Reading a nanobody interface, mutation by mutation

The surface this nanobody covers combines a helix bearing nonpolar and acidic side chains, neighbouring strands that carry arginines, and the loops around them. It belongs to a plasmid stabilization system protein from Nitrososphaerota.

Target sequence: MDVVGDKRDFNPVYEGLSDGPIKNVVKEIIKALKDDSIVGEHIRRNQIPQYYIQRHNIQILYRVALPQQWRLIYTFHTFNEGEKPKALLLELMNHDKYNKRFGYFKKASS

Starting nanobody: QVQLVESGGGLVQVGGSLRLSCVVSGSILNAYLMGWYRQAPGKRREMVADITLYGTTDYAGSVKGRFTISRDNAKKTSYLQMNNVKPEDTGVYYCRLAEDPDYWGQGTQVTVSS

Structure prediction before any mutation:
Amino acid sequence: MDVVGDKRDFNPVYEGLSDGPIKNVVKEIIKALKDDSIVGEHIRRNQIPQYYIQRHNIQILYRVALPQQWRLIYTFHTFNEGEKPKALLLELMNHDKYNKRFGYFKKASS
Amino acid sequence: QVQLVESGGGLVQVGGSLRLSCVVSGSILNAYLMGWYRQAPGKRREMVADITLYGTTDYAGSVKGRFTISRDNAKKTSYLQMNNVKPEDTGVYYCRLAEDPDYWGQGTQVTVSS
């Protein structure tokens, strides 16, 4: 399927990464999605942060753990009736931003 | 419920080899990232190696070229092959399944002796 990155929360973060383990794994995920493979954890609708619902009007969210506690958030979207869905790479973020986005301010996880 | 059980730790001589295993049991999870961490006495737990579902690896600089992580997805098992071990490799080794929340094993002791 086609893979498209969000111009605010994915593209500039991804392009700003130096070559290294995080960027290599994101490339692997993009290749898997292009080959119609679903990777990562499906987030239940009631656990989706309001940010993504309001910004992208989505009901499906996937989360992939990356090296160094980074996260990739993506979804599938059909832009036009009868077209194949596209994978939308919504956000690429470090551990601190992920905890803020998902509301995890707990000290129990390391 | 998910459990991680490490095995293969023990005493090994400097320059020797040891293979650690971690078996994941419980509910079937499609864990994209599995890893090994270690903690020496008086130090913080540090990453040793990570491996993705498709076999992409990452290593701490201190073990690169000596340690190899692998996984067998059919057996829900990860392996850490430790070669040419050094005294600084001594510590408790923890298996990690990178989910939310993370799952950790109880740890297995590795002691490198001269």

Residues are numbered sequentially along each chain, not by an antibody scheme. All structures and outcomes here are computed, with each effect inferred from a modelled interface rather than measured.

At the start, the binder's CDR1 and CDR2 lie against the target helix around Val25 and Glu28, while CDR3 reaches the target's Glu41, Arg63 and Arg71. Each round mutates the baseline, the best binder design so far, and is compared with it.

Round 1. Evaluate Tyr32 to Thr with Tyr54 to Phe: better binder, worse binder, or equivalent? Prediction: a far worse binder, with no reliable pose. In the baseline, Tyr32 in CDR1 packs against the target's Val25, Ile29, Val39 and Val64 and hydrogen bonds to its Glu28. Tyr54 in CDR2 rests on the target's Glu28, Ala32 and Val39. Threonine gives up much more bulk than phenylalanine does, but this pair cannot assign blame. Both are dropped.

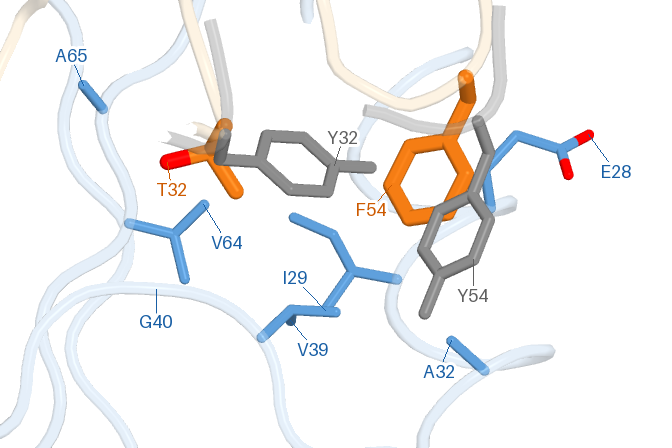
Tyr32 to Thr and Tyr54 to Phe near the target's Glu28, Ile29 and Val39, with old side chains gray, new ones orange and target residues blue. Here and below, any dashes link polar atoms that lie close in one sampled model; the description keeps to bonds found in a majority of the models.

Round 2. Is Leu33 to Ile with Asp100 to Ile a gain, a loss, or neutral for binding? Prediction: a large loss, and the model cannot place the binder with confidence. Leu33 in CDR1 touches the target's Leu66. Asp100 in CDR3 forms salt bridges with the target's Arg63 and Arg71 and hydrogen bonds to its Tyr98. Isoleucine can do neither, although the changed branching at 33 may also matter.

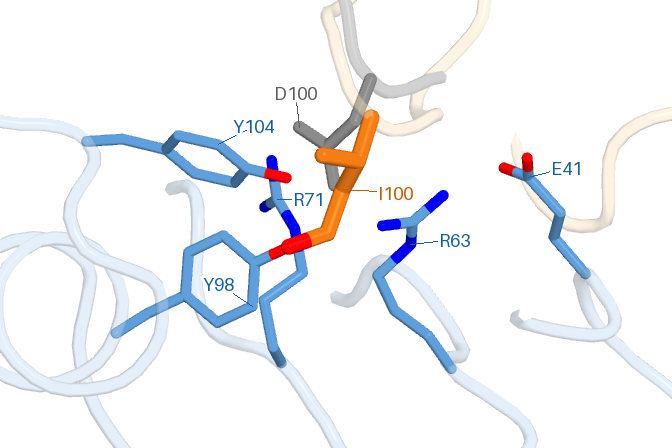
Asp100 to Ile beside the target's Arg63, Arg71 and Tyr98.

Round 3. Does Glu99 to Arg with Asp100 to Glu impair binding? Prediction: no, it improves binding. Glu99 in CDR3 sits near the like-charged Glu41 of the target, whereas Arg99 forms a salt bridge with it. Glu100 keeps the links to the target's Arg71 and Tyr98 and gains a backbone hydrogen bond to Glu41, but loses the Arg63 salt bridge. Turning repulsion into attraction is a plausible cause, though neither mutation is isolated. Both enter the baseline.

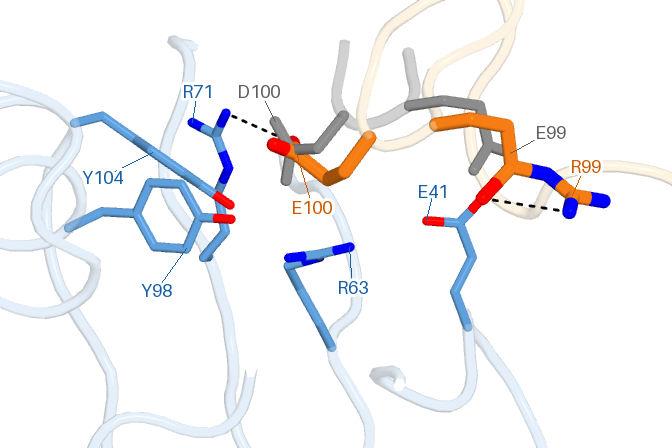
Glu99 to Arg and Asp100 to Glu among the target's Glu41, Arg63 and Arg71.

Round 4. Is Arg99 to Ala with Glu100 to Ser deleterious to binding? Prediction: yes, severely, leaving no dependable pose. These small, uncharged side chains cannot reproduce the salt bridges to the target's Glu41 and Arg71, which suggests that CDR3 needs reach or charge here.

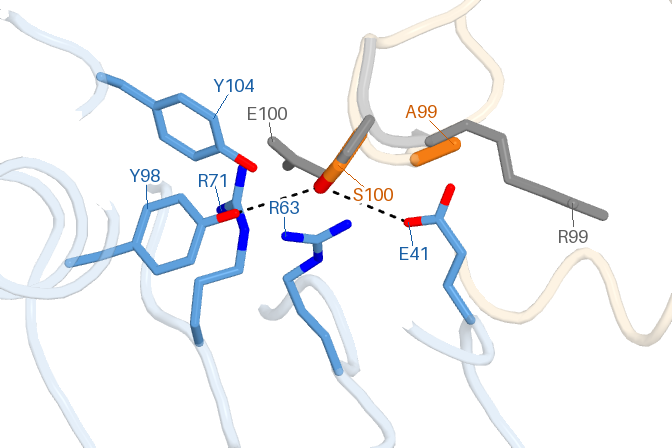
Arg99 to Ala and Glu100 to Ser near the target's Glu41 and Arg71.

Round 5. Might Asp58 to Asn with Arg99 to Leu make a weaker binder? Prediction: not weaker, just about equivalent. Asn58 in CDR2 stays on the target's Pro21 but leaves Pro67, and Leu99 only grazes the target's Glu41. Either that salt bridge is dispensable here, or removing the charge at 58 offsets its loss. The baseline stands.

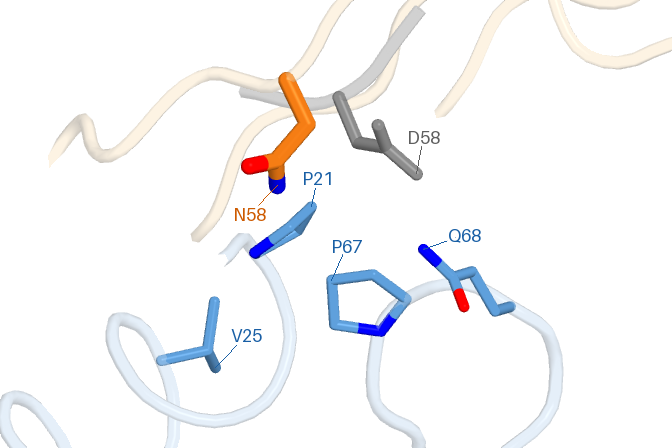
Asp58 to Asn beside the target's Pro21 and Pro67.

Round 6. Evaluate Tyr54 to Leu: better, worse, or equivalent? Prediction: a worse binder. Leucine still meets the target's Glu28 but no longer its Ala32, and the binder's Leu33 loses contact with the target's Ala65. A broad ring probably covers this stretch of helix better, so tyrosine stays.

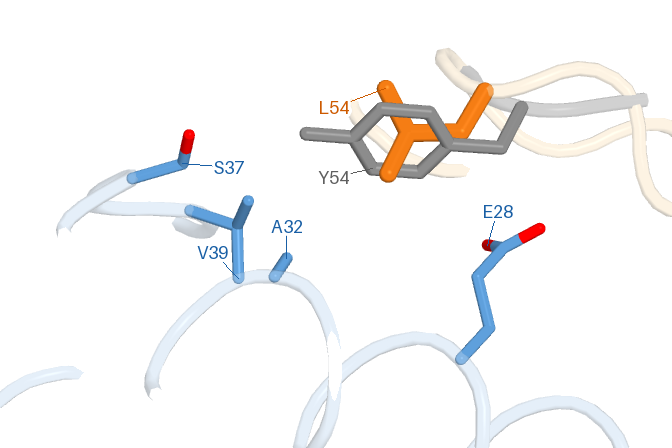
Tyr54 to Leu near the target's Glu28 and Ala32.

Round 7. Label Tyr32 to Met with Glu100 to His as gain, loss, or neutral. Prediction: a large loss, without a credible pose. Methionine is nonpolar but lacks the flat ring that lies against the target's valines, and histidine lacks the negative charge that pairs with its Arg71. Either could be responsible, and neither is kept.

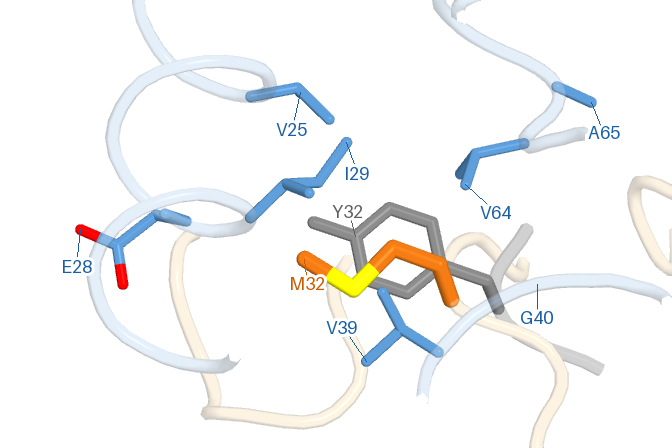
Tyr32 to Met among the target's Val25, Ile29, Val39 and Val64.

Round 8. Does Ala98 to Pro with Pro101 to Gln impair binding? Prediction: no, binding improves. In CDR3, Pro98 packs on the target's Ala65, which alanine only brushes, and Gln101 reaches the target's Tyr104, where proline has no steady partner. Arg99 gains a backbone hydrogen bond to the target's Arg71, while Glu100 loses its Arg71 salt bridge and Arg63 packing. Moving the proline may reshape the loop favorably. The pair is carried forward.

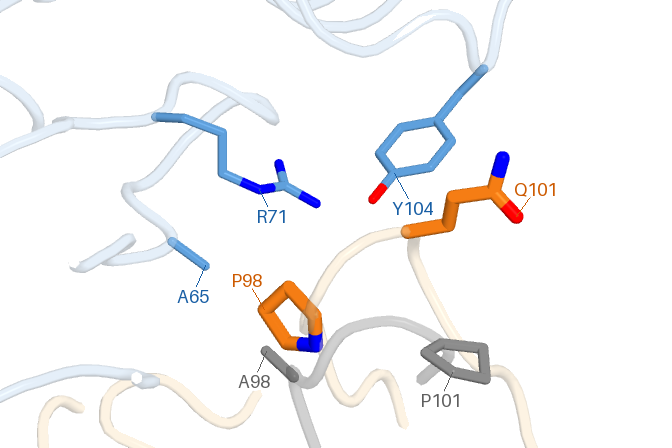
Ala98 to Pro and Pro101 to Gln with the target's Ala65, Arg71 and Tyr104.

Round 9. Is Arg99 to Phe deleterious? Prediction: yes, it weakens binding. Phenylalanine retains packing on the target's Glu41 and the backbone bond to its Arg71, but forms no salt bridge. Arginine seems to suit this acidic neighbour better and stays, although round 5 shows that leucine can be tolerated in another setting.

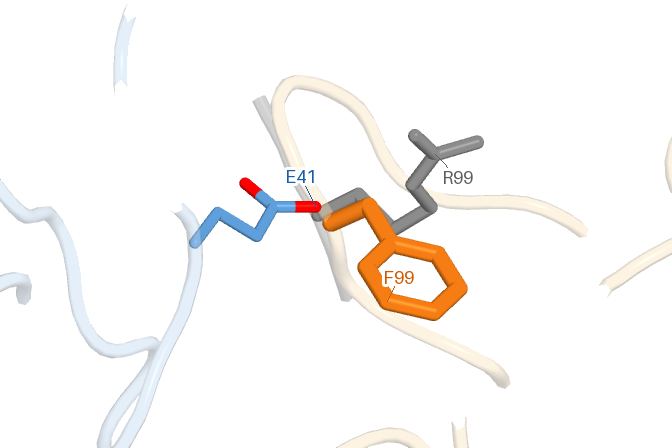
Arg99 to Phe beside the target's Glu41.

Round 10. Would Tyr32 to Thr alone make a weaker binder? Prediction: yes, far weaker, with no trustworthy pose. On this baseline the mutation needs no partner to do damage. Threonine is probably too short to fill the nonpolar patch around the target's Ile29 and Val64.

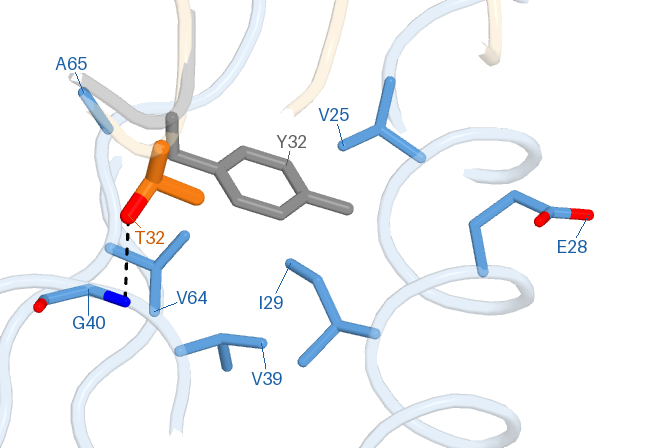
Tyr32 to Thr facing the target's Val25, Ile29, Val39 and Val64.

Round 11. Evaluate Tyr32 to Arg: better, worse, or equivalent? Prediction: far worse, and again the pose is uncertain. Arginine has length, but it would bring a charge into the same nonpolar patch without an aromatic ring. Tyrosine remains.

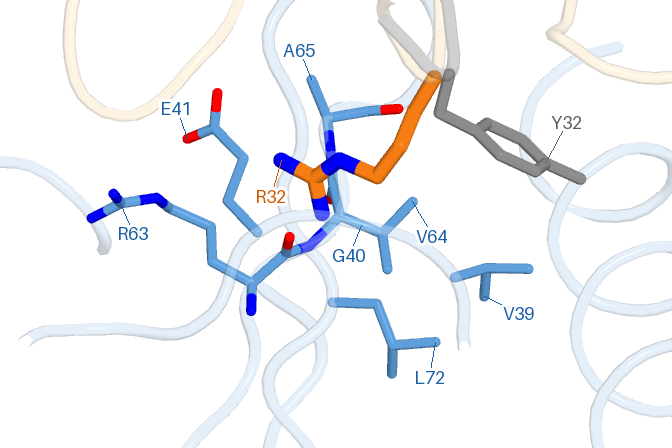
Tyr32 to Arg, laid onto the earlier design's pose, near the target's Val39, Arg63 and Val64.

Round 12. Label Gln101 to Asp as gain, loss, or neutral. Prediction: a large loss, with no settled pose. Glutamine packs on the target's Tyr104, but that contact hardly explains so big an effect, since earlier designs dock with proline here. A further acid between the binder's Glu100 and Asp102 may disturb the loop. Glutamine is retained.

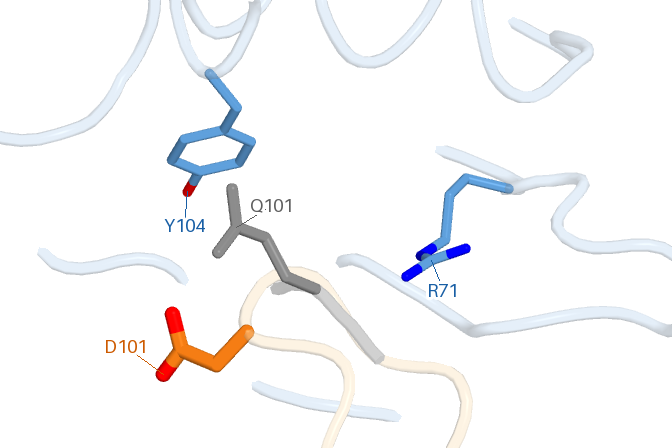
Gln101 to Asp, laid onto the earlier design's pose, near the target's Arg71 and Tyr104.

Round 13. Does Tyr54 to Phe with Arg99 to Lys impair binding? Prediction: yes, binding is impaired. Phe54 keeps tyrosine's packing, and Lys99 keeps the salt bridge to the target's Glu41. The binder's Gln101 does lose the target's Tyr104, but contacts at the mutated positions do not explain the decline. Both mutations are set aside.

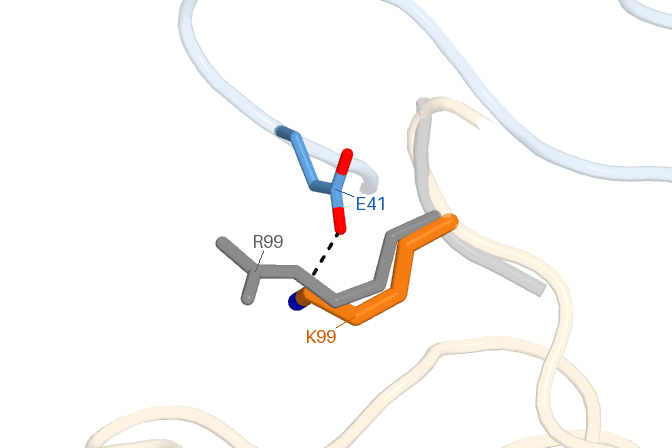
Arg99 to Lys beside the target's Glu41.

Round 14. Is Ile28 to Asn with Tyr54 to Val deleterious? Prediction: yes, strongly. The binder's position 28, in CDR1, has no steady target contact either way. Val54 holds on to the target's Glu28 but loses its Ala32 and Val39. This echoes round 6, though an effect of Asn28 on loop shape cannot be excluded.

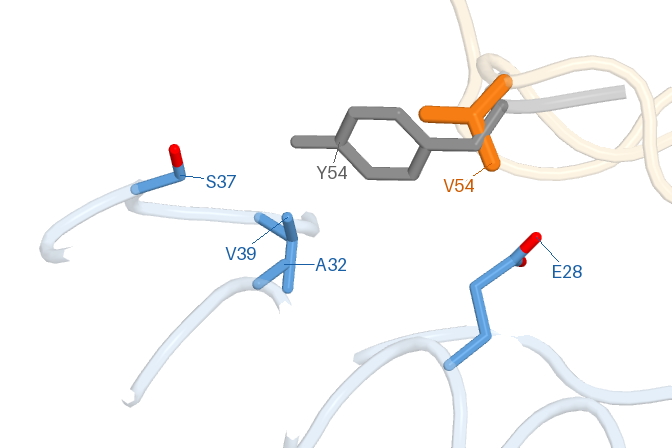
Tyr54 to Val near the target's Glu28, Ala32 and Val39.

Round 15. Might Asp58 to Ile make a weaker binder? Prediction: not weaker; stronger, in fact. Both residues pack on the target's Pro21, but a hydrocarbon side chain probably suits the proline ring better than a carboxylate does. The gain comes even as the binder's Tyr54 loses the target's Val39. Ile58 joins the baseline.

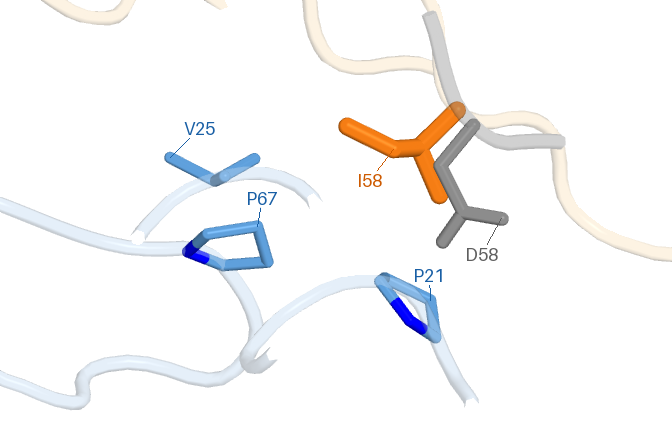
Asp58 to Ile against the target's Pro21.

Round 16. Evaluate Arg96 to Ser: better, worse, or equivalent? Prediction: a better binder. Arg96, at the base of CDR3, lies near the target's Arg71, while serine makes no steady target contact. The benefit probably comes from removing repulsion between like charges. Ser96 is carried forward.

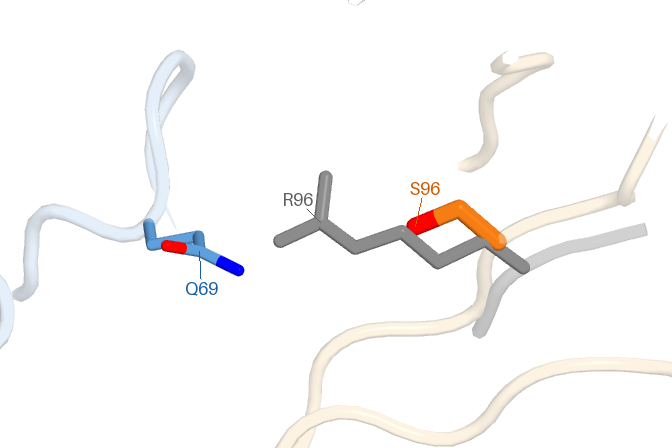
Arg96 to Ser near the target's Gln69.

Round 17. Label Tyr32 to Phe as gain, loss, or neutral. Prediction: about neutral. Phenylalanine preserves the packing on the target's Val25, Ile29, Val39 and Val64 and gives up the hydrogen bond to its Glu28. The ring therefore appears to matter more than the hydroxyl. The baseline keeps tyrosine.

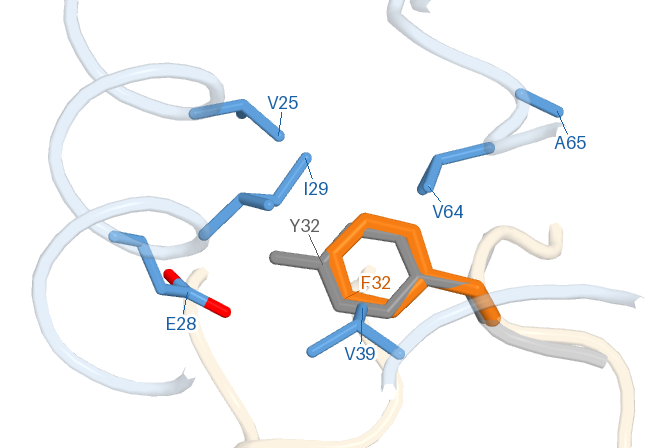
Tyr32 to Phe among the target's Val25, Glu28, Ile29 and Val64.

Round 18. Does Tyr32 to Phe with Asp50 to Tyr impair binding? Prediction: yes, severely, and no convincing pose emerges. Since Phe32 alone is neutral, suspicion falls on Tyr50, by itself or in combination. Asp50 in CDR2 only skims the target's Pro67 and Gln68, and a large ring may not fit there. The pair is dropped.

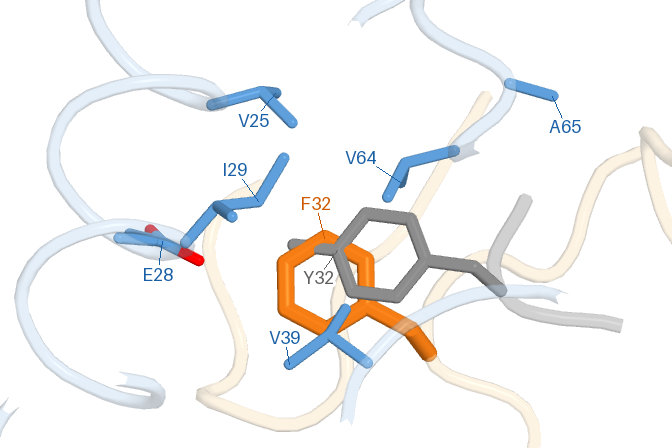
Tyr32 to Phe near the target's Val25, Ile29 and Val39.

Round 19. Is Thr56 to Asn deleterious? Prediction: yes, it weakens binding. Asn56 in CDR2 keeps the hydrogen bond to the target's Glu28 and even adds packing there, so the contacts do not account for the result. Threonine stays.

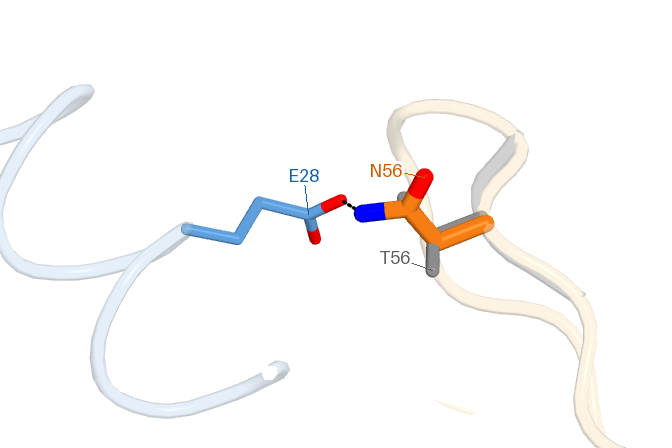
Thr56 to Asn beside the target's Glu28.

The best design overall comes from round 16 and is predicted to bind far better than the start, with a confidently modelled interface. It carries Asp58 to Ile, Arg96 to Ser, Ala98 to Pro, Glu99 to Arg, Asp100 to Glu and Pro101 to Gln.

Final nanobody: QVQLVESGGGLVQVGGSLRLSCVVSGSILNAYLMGWYRQAPGKRREMVADITLYGTTIYAGSVKGRFTISRDNAKKTSYLQMNNVKPEDTGVYYCSLPREQDYWGQGTQVTVSS

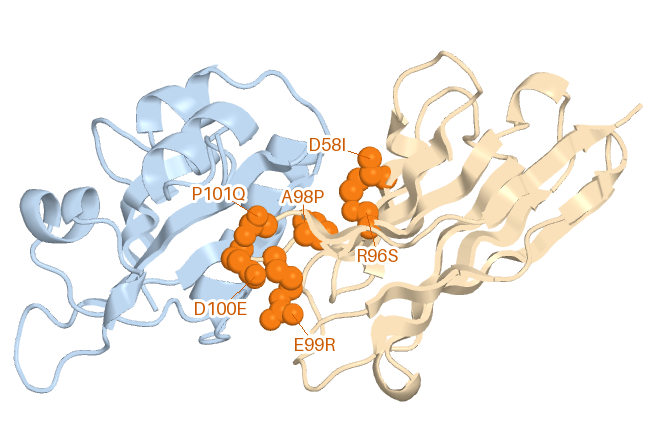
The whole final complex, with the target pale blue, the binder pale orange and side chains that differ from the start as orange spheres.

Against this target, the predictions favor an aromatic ring at binder position 32, tyrosine or phenylalanine, on the patch formed by the target's Val25, Ile29, Val39 and Val64. In CDR2 they favor tyrosine at 54 over the target's Ala32, threonines at 52 and 56 hydrogen bonding to its Glu28, and nonpolar isoleucine at 58 against its Pro21.

In CDR3 they favor arginine at 99 opposite the target's Glu41, a small neutral residue at 96, and Pro98 with Gln101 against the target's Ala65 and Tyr104. The best model also keeps an acid at 100, never removed on its own, although there it is the binder's Asp102 that pairs with the target's Arg71.

The predictions argue against threonine or arginine at 32, smaller aliphatic residues at 54, asparagine at 56, phenylalanine at 99, aspartate at 101, a positive charge at 96 and, probably, a bulky ring at 50.